Engineer: The target is small ribosomal subunit protein bS20 from the SAR202 cluster.

Target sequence: MPAAKARRQSVKNSQRNGSVRTATRTSIGKALRSVEGGDVDAATTSVGDAIRSIDLAVRKGLMHRNAAARRKSRISARLNKLQNA

Starting minibinder: DPFDDAFDKAAKRLEKRLKKRGMSPVAVELVILLIEDFFDDVSPAAALALLRSLAAGGGPGAAPPDAADLSPEQRRQHRRYVRRLRRVIRRAQ

Predicted complex (target, then binder):
């Protein structure tokens, strides 16, 4: 019984981690689509959401800080270009 | 730090190549994000090699340079990511 319970908890933790990774990818995609749409307010909100999701992934150990910095830099640069256009 | 620079340089080359072939900026970023997830799930060396191969016009199926060092789980993830990359690139064209 203890081994079966531990196995179920491991599967649940793996599924939760996958959901965080997927949610982060989804939020980044949403942010980039919002920037392409040209709506500065929507893009600002969506980029902020993506940055918070990336930072959460780092805190949970699901993303290396260098990978997070690259992702945040890419979406921030796109938002800045929209804001200054 | 030199790895980050190499990755960023290769990512810029890939972005330029994919945009020249008509891929939208969103689709390009999704490809790069998938390669960064591949970095986390498979290996940094495999991810950089893949990124460089794609930026040079190659396909995603090349064997990773550290294949002998990959765990069975990492090898499974490698195959999964190759299939996903092929699908994303094809559908975006």

Analyst: All the structures and binding effects here come from computation rather than measurement.

Engineer: What does the swap D41R, in the binder's second helix, do?

Analyst: The mutant ranks worse than the starting design, which stays. D41 forms a salt bridge with the target's R21, whereas the mutant cannot be placed on the target with confidence. Reversing the charge probably turns that attraction into repulsion.

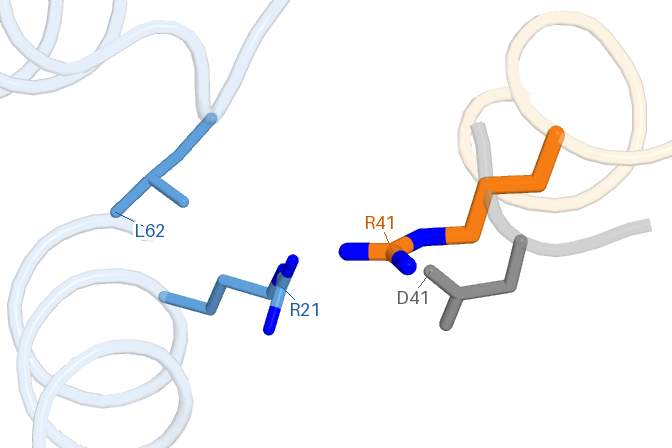
D41R beside the target's R21 and L62, with the old side chain in gray, the new one in orange and target residues in blue. Here and below, any dashes link polar atoms that lie close in one sampled model; the text goes by what most predictions agree on, which may be fewer bonds.

Engineer: And D37E, a turn earlier in that helix?

Analyst: Predicted affinity is about level, so the starting design stands. D37 lies against the target's R25 and makes salt bridges with it and R71. Glutamate keeps the negative charge, which may explain the tie, but the mutant's placement is too uncertain to say whether those bridges survive.

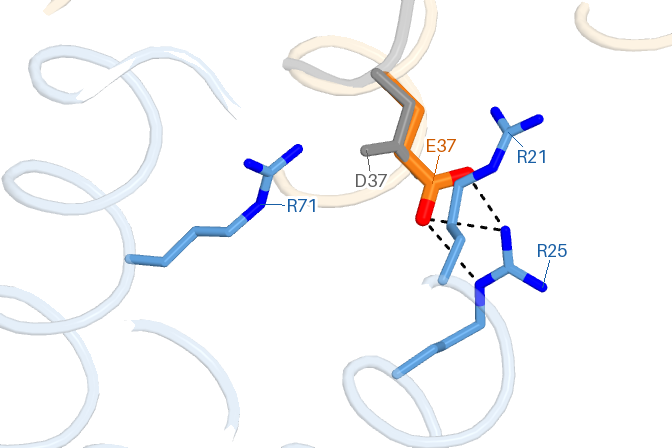
D37E with the target's R21, R25 and R71.

Engineer: How does L33N fare, also in the second helix?

Analyst: It outperforms the starting design in silico and becomes the best design so far. Leucine rests on the target's I28 and R71, while the smaller, polar asparagine only grazes I28, L32, R71 and R74.

Nearby, the binder's E36 trades its salt bridge with target R71 for one with R74 and gains a backbone hydrogen bond to R71. Binder F39 settles on target H64, binder V26 leaves target L32, and binder R84 no longer sits near the like charge of target R25. The benefit may come from this rearrangement more than from asparagine's own contacts.

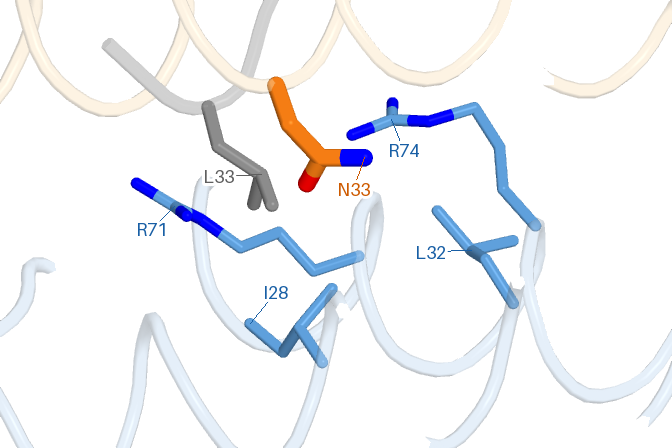
L33N among the target's I28, L32, R71 and R74.

Engineer: With N33 in place, what about E36D in the same helix?

Analyst: Predicted affinity falls sharply, and the swap is dropped. The binder's E36 lies against the target's R70 and R71, forms salt bridges with R70 and R74, and has that backbone hydrogen bond to R71. Aspartate carries the same charge but is one carbon shorter, and yields no reliable pose. That suggests reach matters here as well as charge.

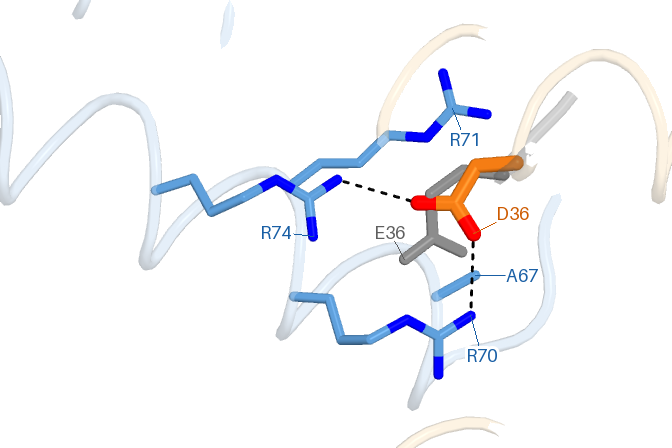
E36D with the target's A67, R70, R71 and R74.

Engineer: What happens with E29D, further back along that helix?

Analyst: It ranks about even with the best design so far and is not adopted. E29 touches the target's L32, R74 and R78 and forms salt bridges with both arginines. Aspartate keeps the L32 contact and the R78 bridge but lets go of R74, which picks up a hydrogen bond from the binder's N33. That exchange may offset the shorter reach.

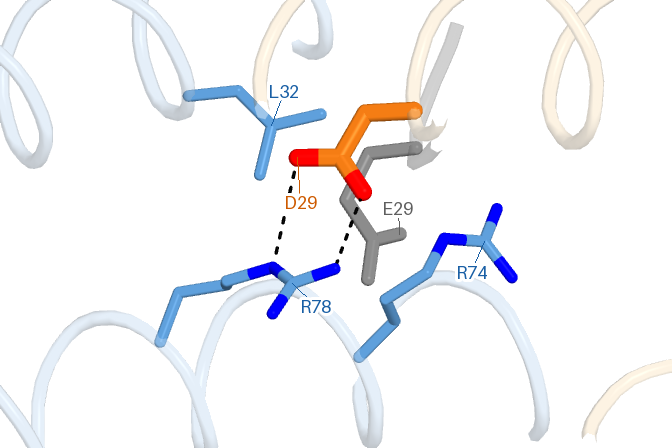
E29D near the target's L32, R74 and R78.

Engineer: Back at binder position 36, how does E36H do?

Analyst: This mutant underperforms by a wide margin in silico, so glutamate stays. No dependable pose emerges. Histidine is mostly uncharged at neutral pH, so it is presumably a poor substitute in the salt bridges with the target's R70 and R74.

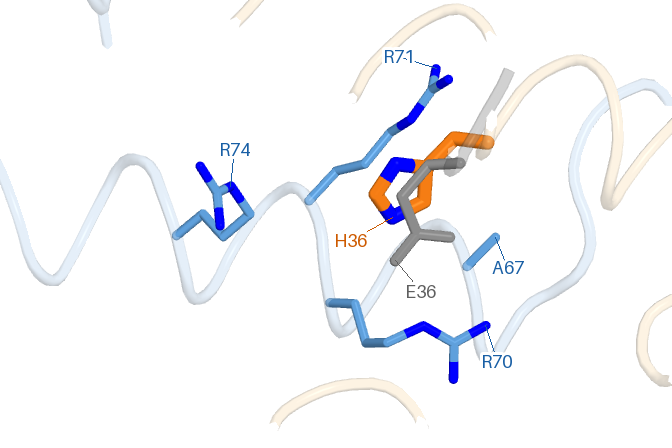
E36H alongside the target's A67, R70, R71 and R74.

Engineer: What does N33G do in the second helix?

Analyst: It ranks worse, and N33 is retained. Asparagine only brushes the target's I28, L32, R71 and R74, yet with glycine the binder's position becomes uncertain. Those light contacts explain little. Glycine may loosen the helix that presents the neighboring acidic side chains.

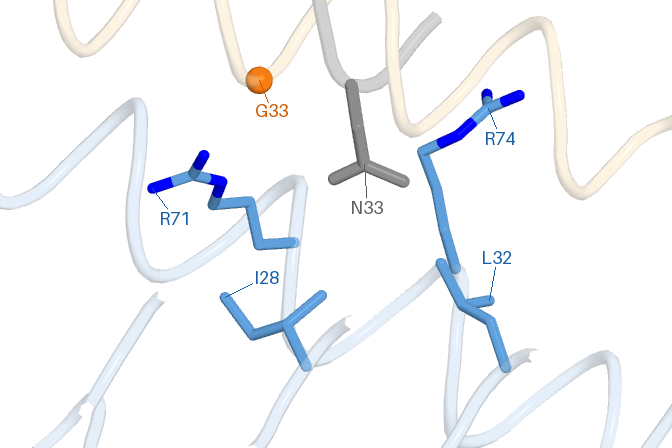
N33G with the target's I28, L32, R71 and R74.

Engineer: Over in the binder's first helix, what about F7L?

Analyst: Predicted affinity falls, so the swap is left out. F7 lies against the target's R70, which leucine hardly reaches, and the binder shifts. Its D4 loses a salt bridge with R70, its I32 comes off target R74, and its E36 loses the backbone hydrogen bond to target R71.

A new hydrogen bond from binder N33 to R74 and a salt bridge from binder E36 to R71 evidently do not compensate. A flat aromatic ring probably suits the arginine better than a branched side chain.

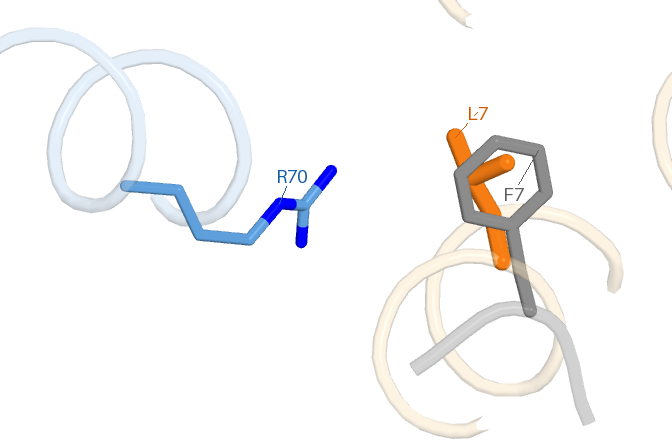
F7L at the target's R70, with the old binder laid onto the new pose.

Engineer: And V26A, near the start of the second helix?

Analyst: The mutant underperforms the best design so far in silico, and valine stays. V26 nestles against the target's own E36, while alanine holds no consistent contact with the target. A lone methyl group seems too small to cover this end of the interface.

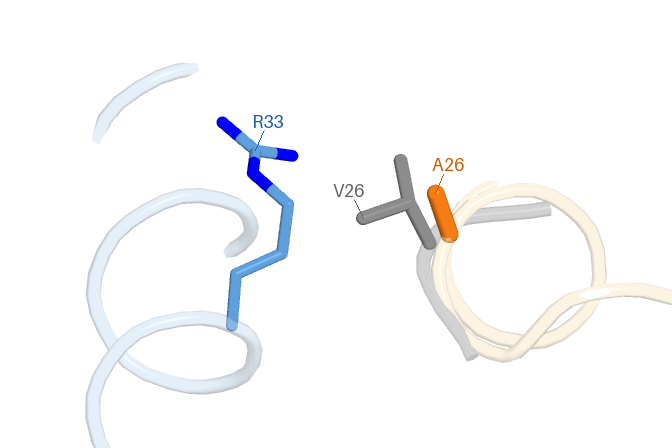
V26A near the target's R33, with the old binder laid onto the new pose.

Engineer: How does the binder take E36W?

Analyst: It ranks far worse and is set aside. Glutamate's salt bridges with the target's R70 and R74 give way to a complex that cannot be modelled confidently. Tryptophan can stack on arginine, but it has no negative charge, and its bulk may be hard to fit here.

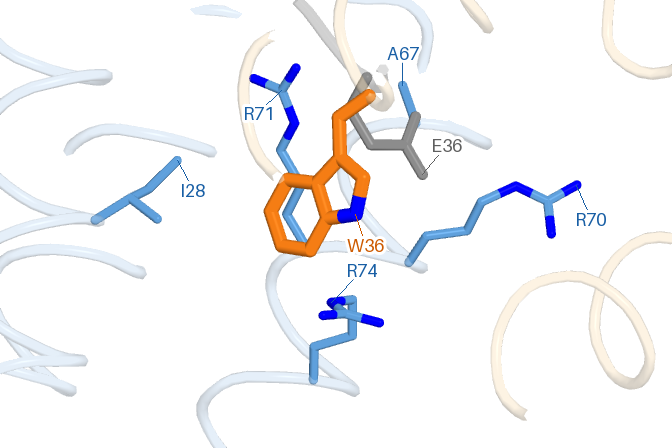
E36W among the target's I28, A67, R70, R71 and R74.

Engineer: What about a small side chain there, with E36S?

Analyst: Predicted affinity falls steeply, again leaving the binder's E36 in place. No trustworthy pose comes out. Serine can form hydrogen bonds, but it lacks both the charge and the length that glutamate appears to use among the target's R70, R71 and R74.

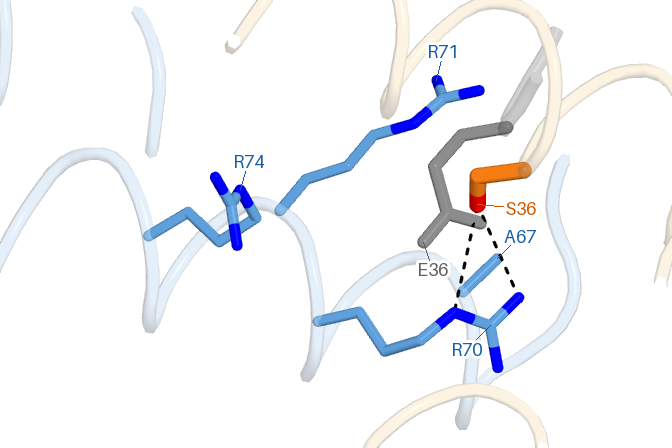
E36S with the target's A67, R70, R71 and R74.

Engineer: Next door in the binder, what does D37A do?

Analyst: It ranks worse, so aspartate is kept. D37 forms salt bridges with the target's R25 and R71, whereas alanine merely skims R71. The binder's E36 also loses its backbone hydrogen bond to R71, and binder R80 comes near the like charge of R25.

Binder E15 gains a salt bridge with target R74 and binder N33 a hydrogen bond to R71, apparently without covering the loss. Given the earlier tie with glutamate, negative charge looks like the useful feature here.

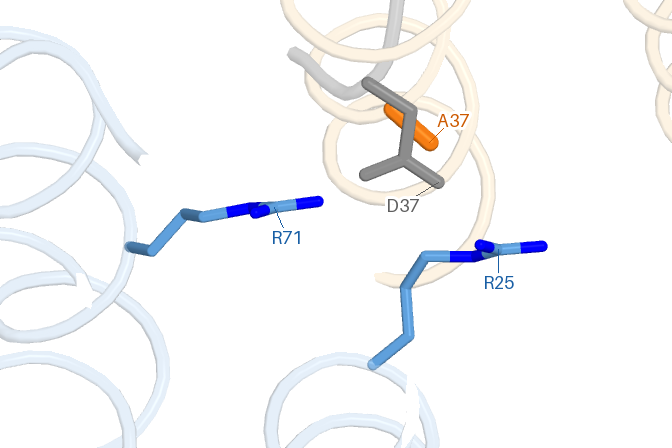
D37A beside the target's R25 and R71.

Engineer: And P25S, toward the beginning of the second helix?

Analyst: Predicted affinity is essentially unchanged, and the swap is not carried forward. Proline and serine both make only glancing contact with the target's R78, so this position probably contributes little to the interface.

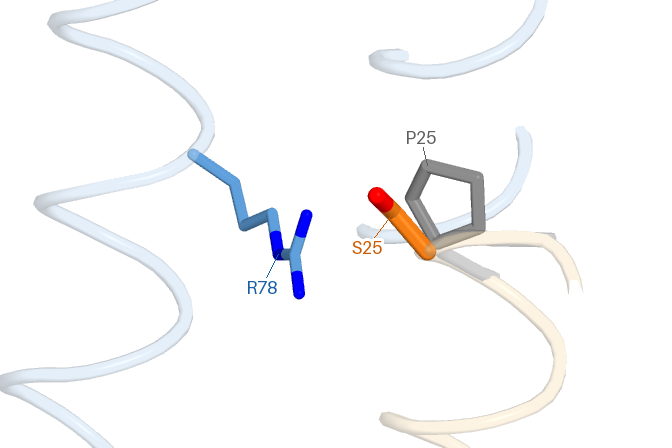
P25S near the target's R78.

Engineer: How does E36Y compare in the binder?

Analyst: It underperforms in silico and is not kept, though it loses less than the other swaps at this position. Tyrosine lies against the target's A67, R70 and R71 but lacks glutamate's salt bridges and backbone hydrogen bond.

Elsewhere, binder D4 gains a backbone hydrogen bond to R70, and binder D8 and E15 form salt bridges with target R70 and R74 respectively, while binder D41 loses its bridge, which in the best design so far is with target R25. The ring's packing and these substitute partners may soften the loss.

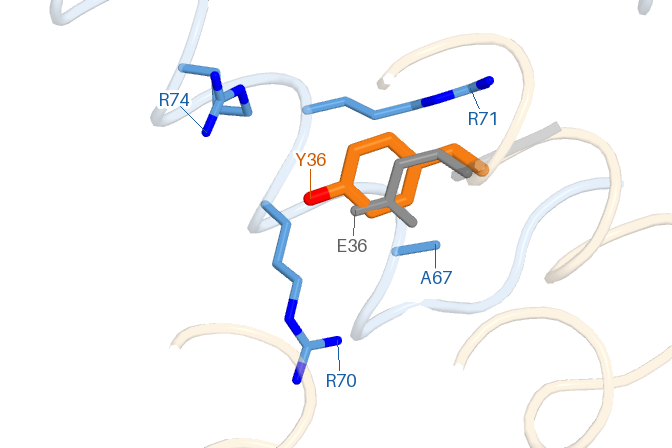
E36Y against the target's A67, R70, R71 and R74.

Engineer: What comes of F7P in the first helix?

Analyst: The mutant ranks far below the best design so far and is discarded. It has no well-defined pose. Proline removes the aromatic ring that rests on the target's R70, and it cannot donate the backbone hydrogen bond a helix normally uses, so it may distort the binder too.

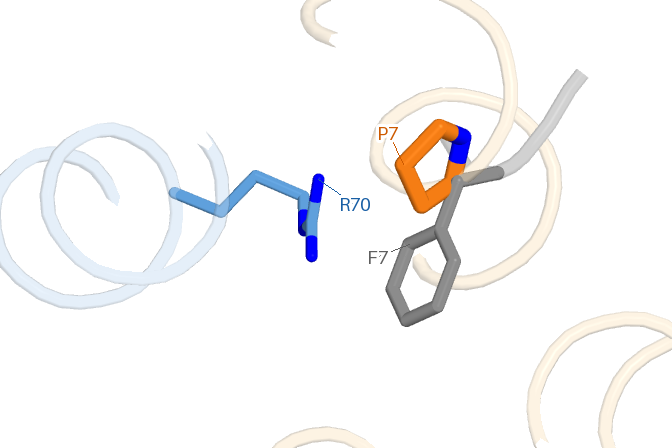
F7P at the target's R70, with the mutant laid onto the earlier design's pose.

Engineer: What about D40E, late in the second helix?

Analyst: Predicted affinity rises greatly, making this the best design so far. D40 touches the target's M63 and forms a salt bridge with R71. Glutamate keeps the M63 contact and gives up the bridge, instead hydrogen bonding to both the backbone and the side chain of H64, in a target loop. The extra carbon seems to bring the carboxylate within reach of that loop, where it may anchor the binder more precisely.

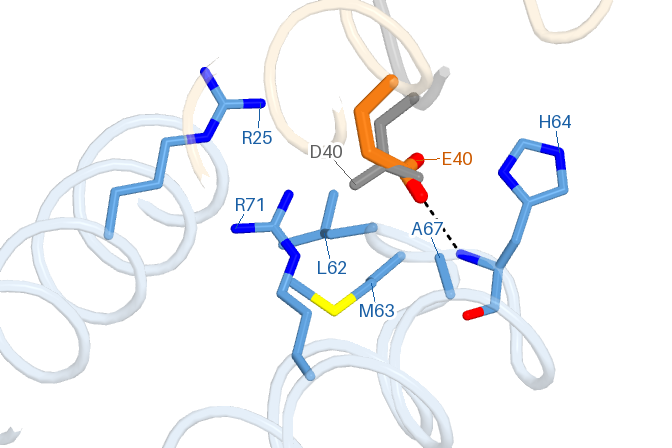
D40E with the target's R25, L62, M63, H64, A67 and R71.

Engineer: On top of N33 and E40, how does F7Y in the first helix do?

Analyst: It outperforms the best design so far in silico and is adopted. Tyrosine rests on the target's R70 just as phenylalanine does, while binder D4 loses its salt bridge with R70 and binder E29 packs less against target R74. These contacts do not explain the gain, though tyrosine's more electron-rich ring might suit the positive arginine.

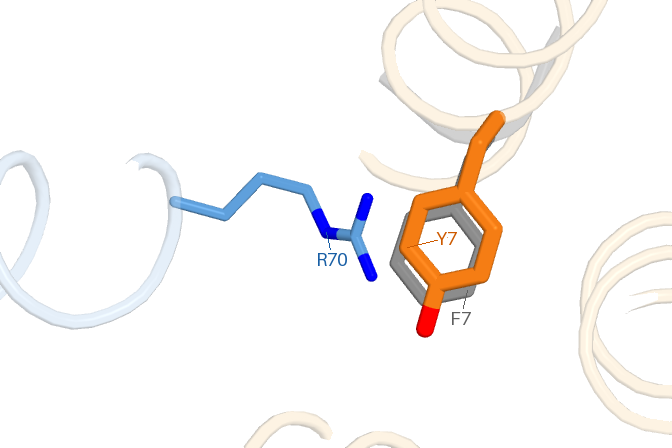
F7Y against the target's R70.

Engineer: Which design is best overall?

Analyst: The one combining L33N, D40E and F7Y. It ranks far better than the start, and its interface is predicted with confidence.

Final sequence: DPFDDAYDKAAKRLEKRLKKRGMSPVAVELVINLIEDFFEDVSPAAALALLRSLAAGGGPGAAPPDAADLSPEQRRQHRRYVRRLRRVIRRAQ

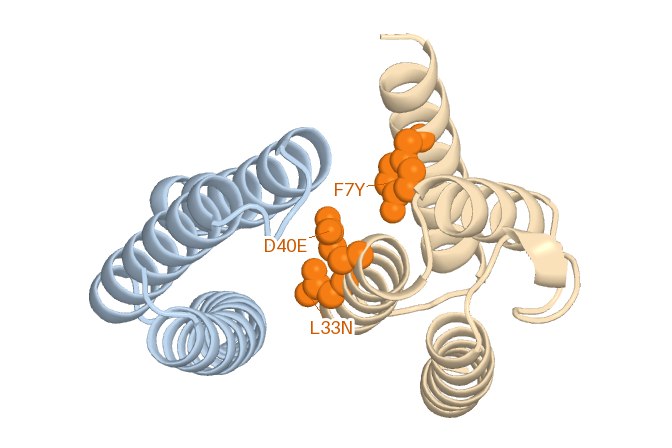
The whole final complex, with the target in pale blue, the binder in pale orange and the side chains that differ from the start as orange spheres.

Engineer: So what does this target want from a binder?

Analyst: The predictions favor an acidic helix face laid against the target's arginines. Binder position 36 is the most demanding, preferring glutamate beside target R70 and R71 to every alternative tried. Position 40 favors glutamate too, for reaching the target's H64 loop. Either acid ranks similarly at 29, near target R78, and at 37, near target R25 and R71, although the pose with E37 is uncertain. Aspartate at 41 also pairs with R25.

Around those charges, they favor an aromatic ring at binder position 7 against target R70, preferably tyrosine, along with valine over alanine at 26 and asparagine over leucine or glycine at 33. In the final model, binder I32 also packs against target R74, and binder F39 against target H64 and A67.

The predictions weigh against shortening or neutralizing the binder's E36, removing the charge at 37, reversing it at 41, or putting leucine or proline at 7.